# Designing a minibinder against a CinA family protein

A protein surface that mixes greasy and charged side chains poses an awkward chemical problem. A binder has to cover the nonpolar groups while repaying the polar ones for any water it displaces. The site considered here, on a bacterial CinA family protein, is such a mixture, spread over strand, helix and loop.

The target sequence is: MENTLGRLLIQKSLTIAVAESCTGGLIGHMITSVPGSSGYFMGGIISYSNQAKCGLLGVLPDTLRQYGAVSSKTAEEMAKGVREKFNTNIGVSVTGIAGPDGGSIEKPVGTVFMGIAADDKLLSLKYLFKGTREQVKQQAAEAAIENIRRYLNGDTFIPGI

The starting minibinder, 63 residues long, is: RRVIRIRRFTRYVERDGRRYRLEIIIIYYEDEDGDEEEHIIVYVYDEDGDEVPIVHEIIIRRR

All structures and binding effects described here come from computation, and none has been measured. Each variant is built on, and compared with, the best design so far, called the baseline. The first baseline is the starting design, which has no reliably modelled position on the target.

## 1. Arg11Ala + Arg15Ile

This pair of replacements is predicted to impair binding. Both remove positive charge from the binder's first strand, leaving a small and a branched nonpolar side chain. Neither design docks convincingly, so there are no contacts to explain the decline or to divide it between the replacements.

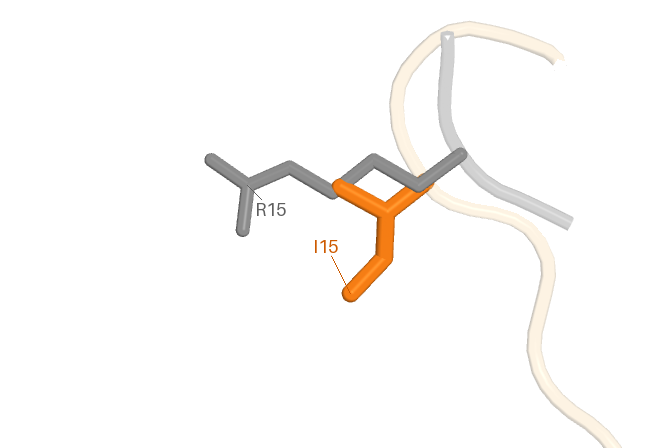
Arg15Ile, with the old binder laid onto the new pose, the old side chain gray and the new one orange; target residues, blue in the close-ups, are too distant to be drawn here. Each close-up shows one of several predicted models, with close polar atoms joined by dashes; the text goes by what most predictions agree on, which may be fewer bonds.

## 2. His56Gln

Glutamine at this position in the binder's fourth strand is predicted to improve binding. A defined complex now emerges, in which Gln56 lies against the target's Lys126 and forms a main-chain hydrogen bond with it, as neighbouring strands do in a β-sheet. Histidine has the same backbone groups, so the side chain's contribution is presumably indirect. A flexible, neutral amide may fit beside the lysine more easily than a ring. His56Gln enters the baseline.

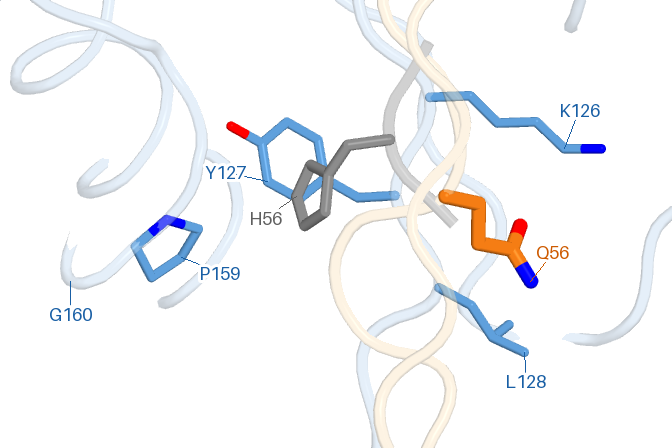
His56Gln beside the target's Lys126, Tyr127, Leu128, Pro159 and Gly160.

## 3. Pro53Ser

Serine here is predicted to impair binding. The binder's Pro53 sits in the loop just before the fourth strand and rests on the target's Leu128, whereas the serine variant cannot be placed with confidence. Serine offers less nonpolar surface and frees a backbone that the proline ring restrains, and either change could unsettle the approach to the strand.

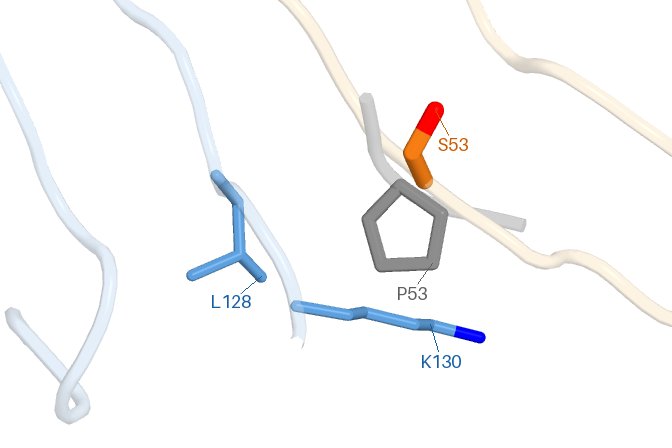
Pro53Ser laid onto the earlier design's pose, near the target's Leu128 and Lys130.

## 4. Gln56Leu

Trading the amide for a hydrocarbon is predicted to impair binding. Gln56 packs and pairs with the target's Lys126, but with leucine the docking becomes uncertain. Since leucine is of similar size, the inference is that bulk alone is insufficient and that some polarity helps beside the lysine.

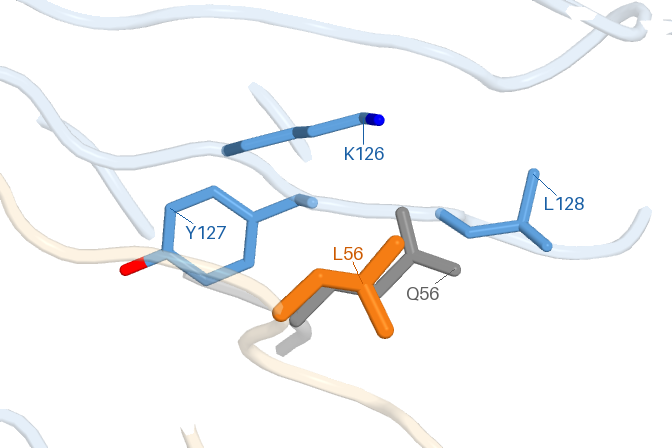
Gln56Leu with the target's Lys126, Tyr127 and Leu128.

## 5. Gln56Glu

Glutamate, too, is predicted to impair binding. It has nearly the shape of glutamine and could in principle form a salt bridge with the target's Lys126, yet the defined complex is lost. The contacts do not say why. Taken together, histidine, leucine and glutamate suggest a narrow preference for the uncharged amide, so Gln56 stays.

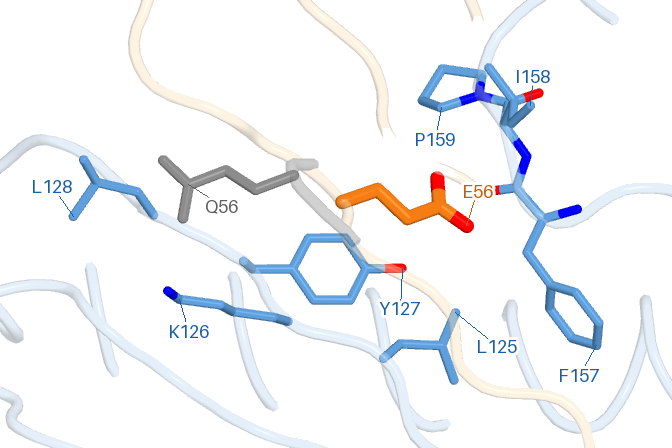
Gln56Glu laid onto the earlier design's pose, with the target's Leu125 to Leu128 and Phe157 to Pro159.

## 6. Pro53Leu

The leucine variant is predicted to impair binding. Leucine could supply plenty of nonpolar surface for the target's Leu128, where the proline rests, but no dependable pose results. As both a small polar and a larger greasy residue fall short, proline's particular shape or backbone restraint probably matters more than hydrophobicity.

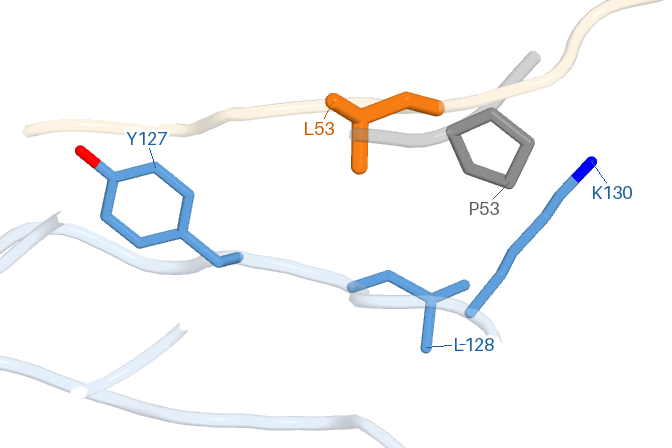
Pro53Leu laid onto the earlier design's pose, near the target's Tyr127, Leu128 and Lys130.

## 7. Arg61Val

Shortening this side chain, late in the fourth strand, is predicted to impair binding. The binder's Arg61 forms a salt bridge with Glu76 on a target helix, packs against Glu76 and Leu122, and hydrogen-bonds to Leu122 through the backbone. Valine only grazes these residues, and the binder shifts.

The binder's Arg63 takes over the salt bridge and the Leu122 packing, though it comes close to the like-charged target Lys73. At the strand's other end, the binder's Pro53 and Ile54 let go of the target's Leu128, and its Val55 leaves the target's Pro159. Recovering the ion pair apparently does not make up for those losses.

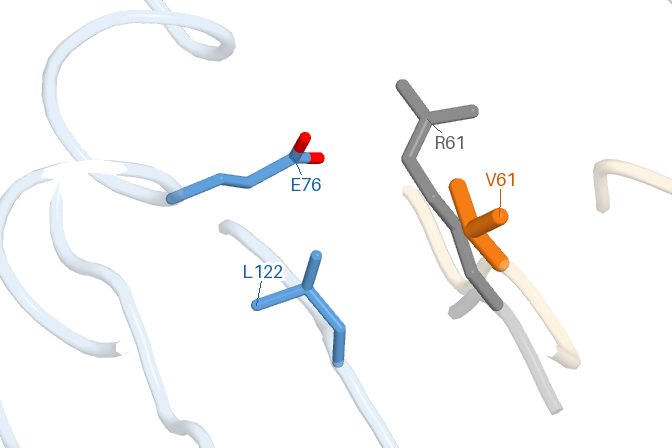
Arg61Val facing the target's Glu76 and Leu122.

## 8. Ile54Gly

Removing this side chain altogether is predicted to improve binding. Position 54 begins the binder's fourth strand, and glycine keeps the backbone hydrogen bond that isoleucine makes with the target's Leu128. The new contact is next door, where the binder's Pro53 now reaches the target's Lys130. Glycine is usually a poor strand former, but here its small size or conformational freedom may let the loop settle against the target. The baseline takes on Ile54Gly.

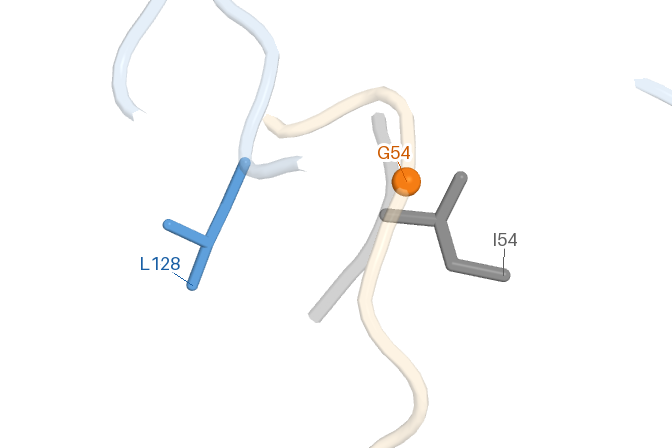
Ile54Gly alongside the target's Leu128.

## 9. Pro53Asp

An acid in this loop is predicted to impair binding severely. Like proline, Asp53 packs on the target's Lys130, but no salt bridge appears despite the opposite charges. The contacts with the target's C-terminal tail also rearrange. The binder's Arg11 leaves Ile161 and its Val13 leaves Gly160, while its Arg15 and Tyr20 move onto Ile161, Arg15 with a hydrogen bond to the backbone. These distant changes fit the idea that proline helps position the binder as a whole.

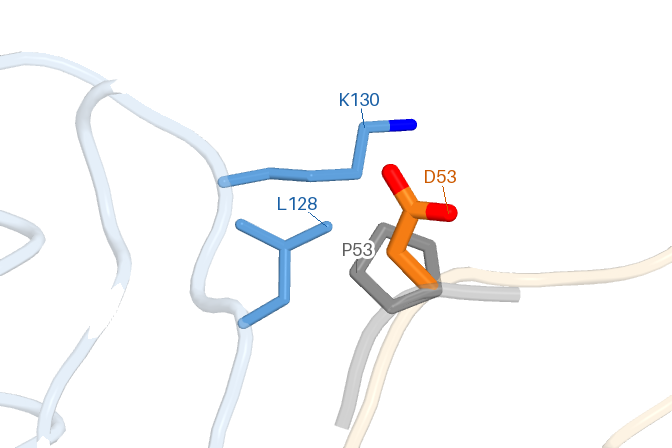
Pro53Asp near the target's Leu128 and Lys130.

## 10. Asp50Asn + Val55Leu

Together, these replacements are predicted to improve binding substantially. The binder's loop residue 50 has no persistent target contact as either acid or amide. In the fourth strand, Val55 touches the target's Tyr127 and Pro159, whereas Leu55 keeps Tyr127 and exchanges Pro159 for Leu125 and Ile158.

The longer side chain thus spans a hydrophobic patch formed by the target's strand and tail. That is a plausible source of the gain, but neither replacement is tested alone, and the removal of charge may also contribute. Both pass into the baseline.

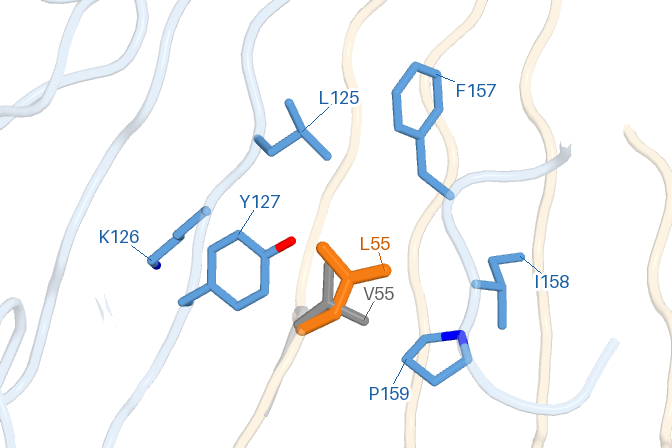
Val55Leu among the target's Leu125, Lys126, Tyr127, Phe157, Ile158 and Pro159.

## 11. Tyr43Arg

Predicted binding is essentially unchanged by this replacement. Neither tyrosine nor arginine at this position in the binder's third strand engages the target consistently, which probably explains why so large a chemical change is tolerated. The baseline keeps tyrosine.

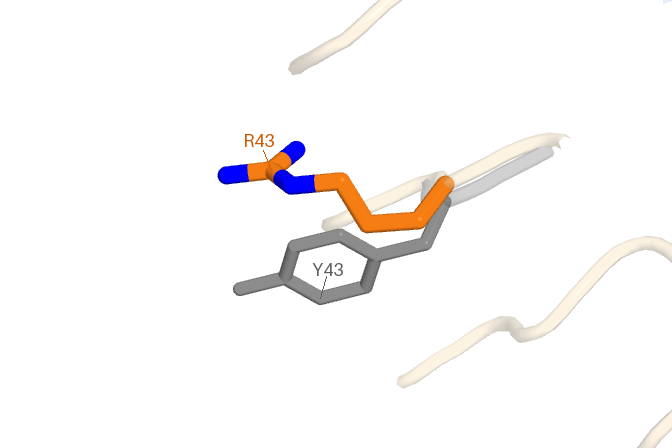
Tyr43Arg, with no target residue near enough to be drawn.

## 12. Val13Tyr + Gly54Val

The combination is predicted to impair binding. In the binder's first strand, Tyr13 lies on the target's Gly160 just as valine does. Val54 retains the backbone hydrogen bond to the target's Leu128 and adds packing on Tyr127 and Phe129, but the binder's Pro53 loses the target's Lys130.

That proline contact is also missing with isoleucine at 54, hinting that a β-branched residue holds the loop away. Tyr13 may share the responsibility, however. Extra packing at one position does not guarantee a better interface.

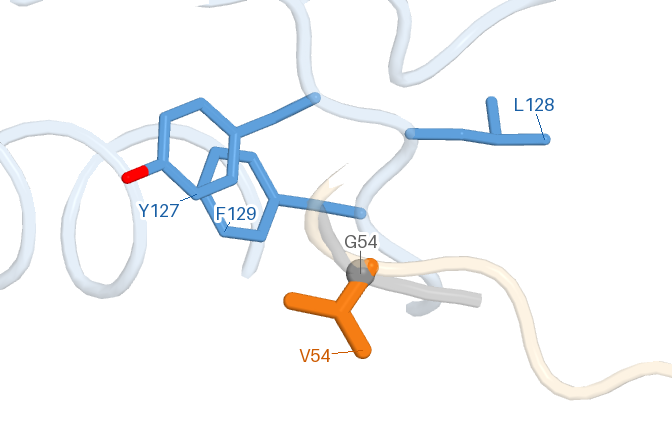
Gly54Val against the target's Tyr127, Leu128 and Phe129.

## 13. Val13Ile + Leu55Thr

Making these replacements together is predicted to impair binding sharply. In the baseline, the binder's Val13 meets the target's Gly160, and its Leu55 covers the target's Leu125, Tyr127 and Ile158. The variant has no trustworthy docking at all. Threonine is the likelier cause, being shorter and bringing a hydroxyl to a greasy patch, although the more conservative Val13Ile cannot be excluded.

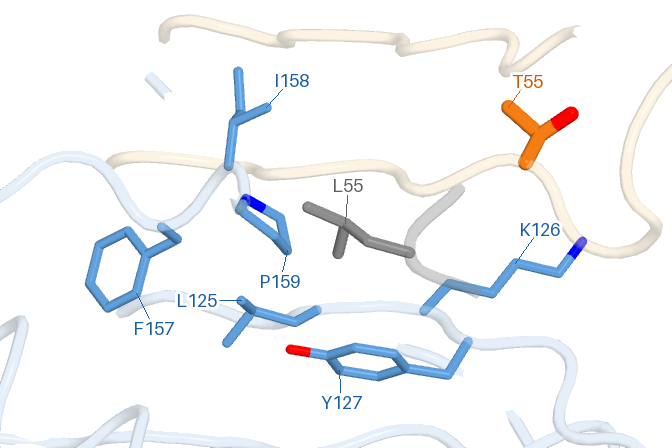
Leu55Thr laid onto the earlier design's pose, with the target's Leu125 to Tyr127 and Phe157 to Pro159.

## 14. Glu14Thr

This replacement leaves predicted binding about where it was. Position 14, in the binder's first strand, makes no lasting target contact with either side chain, so its charge seems to matter little. The binder's Ile60 picks up packing on the target's Lys121 without evident benefit, and the replacement is not retained.

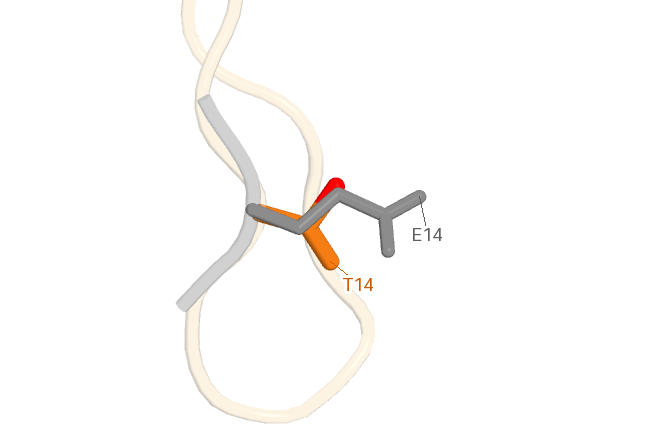
Glu14Thr, with no target residue within drawing range.

## 15. Ile59Ala + Ile60Thr

Replacing these neighbouring isoleucines is predicted to impair binding greatly. In the fourth strand, Ile59 forms a backbone hydrogen bond with the target's Ser124, while Ile60 only brushes the target's Lys121, Leu122 and Leu123. The binder now adopts a different pose, in which neither new residue holds a steady contact. Alanine favors strands less than isoleucine does, and threonine is less hydrophobic, so the pair may weaken the structure that presents the backbone. Their separate effects are unknown.

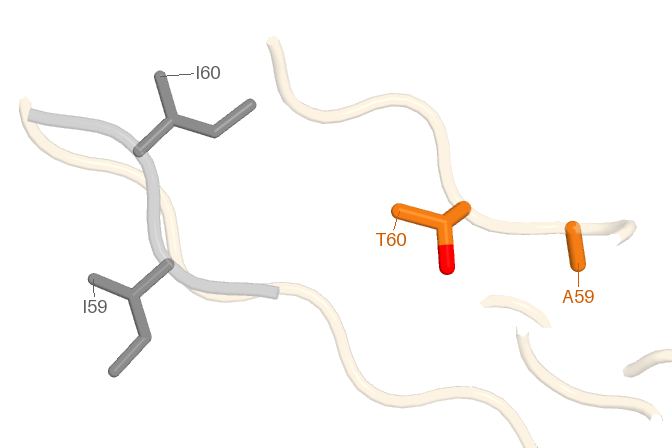
Ile59Ala + Ile60Thr, with the old binder laid onto the new pose and no target residue close enough to be drawn.

## 16. Arg61Tyr

An aromatic ring here is predicted to impair binding by a wide margin. Arg61 bridges to the target's Glu76 and packs and pairs with Leu122, despite the nearby positive charge of Lys73. Tyr61 instead packs on the target's Ser72 and makes its backbone hydrogen bond with Ser124, so the strand has slipped out of register.

In the shifted pose, the binder's Phe9 reaches the target's Ile158, its Val42 moves from Ile158 to Pro159, and its Ile58 meets Tyr127. Meanwhile, the binder's Val13 and Pro53 lose Gly160 and Leu128, respectively. Valine and tyrosine at 61 both displace the binder, suggesting that arginine's reach and charge help fix the alignment.

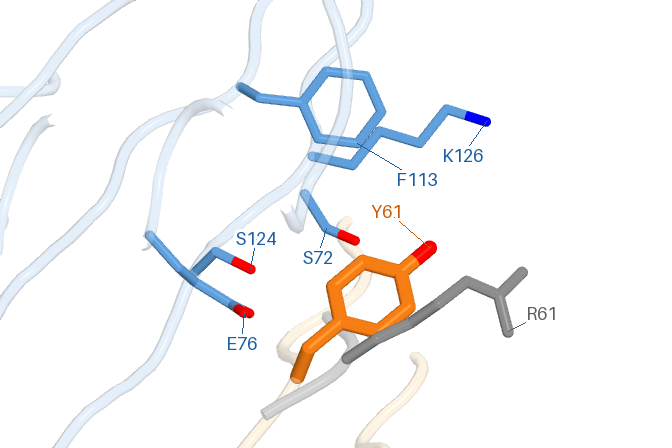
Arg61Tyr, with the old binder laid onto the new pose, near the target's Ser72, Glu76, Phe113, Ser124 and Lys126.

## 17. Val42Ile

Lengthening this side chain makes no appreciable difference to predicted binding. From the binder's third strand, either residue packs on the target's Ile158, and in the variant the binder's Leu55 also touches the target's Phe157. The position seems to accept either branched hydrocarbon, and valine stays.

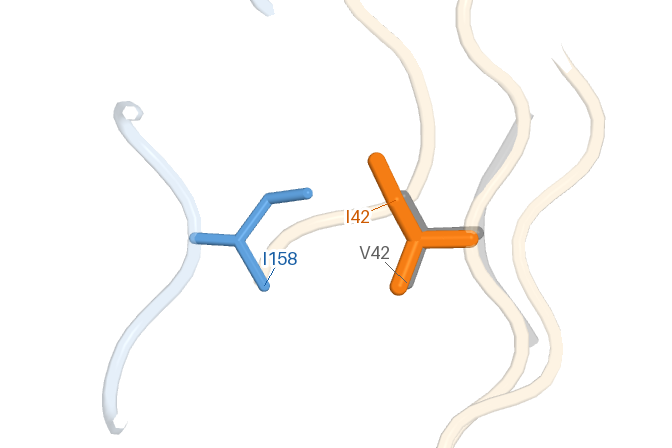
Val42Ile next to the target's Ile158.

## The best design

The best design is variant 10, which carries Asp50Asn + Ile54Gly + Val55Leu + His56Gln. It is predicted to bind far better than the starting design, and its interface is modelled with confidence.

Its sequence is: RRVIRIRRFTRYVERDGRRYRLEIIIIYYEDEDGDEEEHIIVYVYDEDGNEVPGLQEIIIRRR

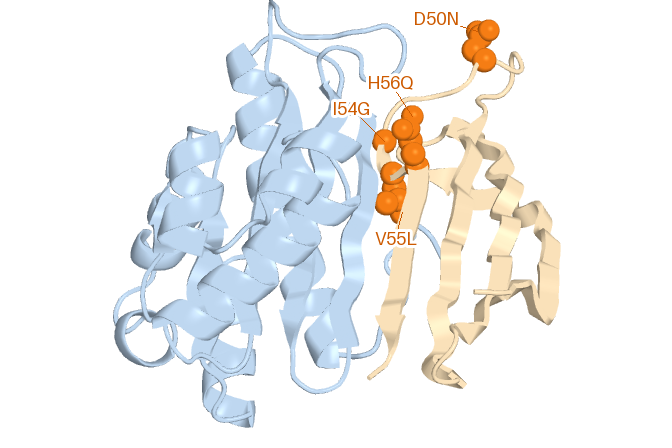
The whole final complex, with the target pale blue, the binder pale orange and the side chains that differ from the start as orange spheres.

## What this target wants from a binder

The predictions favor a binder that lays a strand alongside the target's own. Backbone hydrogen bonds join the binder's Gly54 to Leu128, Gln56 and Glu57 to Lys126, Ile59 to Ser124, and Arg61 to Leu122.

Beside this pairing, they favor nonpolar cover for the target's strand and tail. The binder's Leu55 packs on Leu125, Tyr127 and Ile158, and its Ile58 on Leu125 and Phe157. From the other strands, Ile24 and Val42 meet Ile158, Val13 meets Gly160, and Leu22 and Arg11 meet Ile161.

The clearest computed preferences in the binder are proline at 53, against the target's Leu128 and Lys130, glycine over isoleucine at 54, a neutral amide at 56, and arginine at 61 for the target's Glu76. Leucine at 55 and isoleucines at 59 and 60 are also favored, though only on the evidence of paired replacements. Positions 14 and 43 appear permissive, and 42 accepts valine or isoleucine.

The predictions argue against giving up the proline or the arginine, against β-branching at 54 and, more tentatively, against a short polar residue at 55. They also discourage adding an acid at 53 or 56 simply because a target lysine is nearby.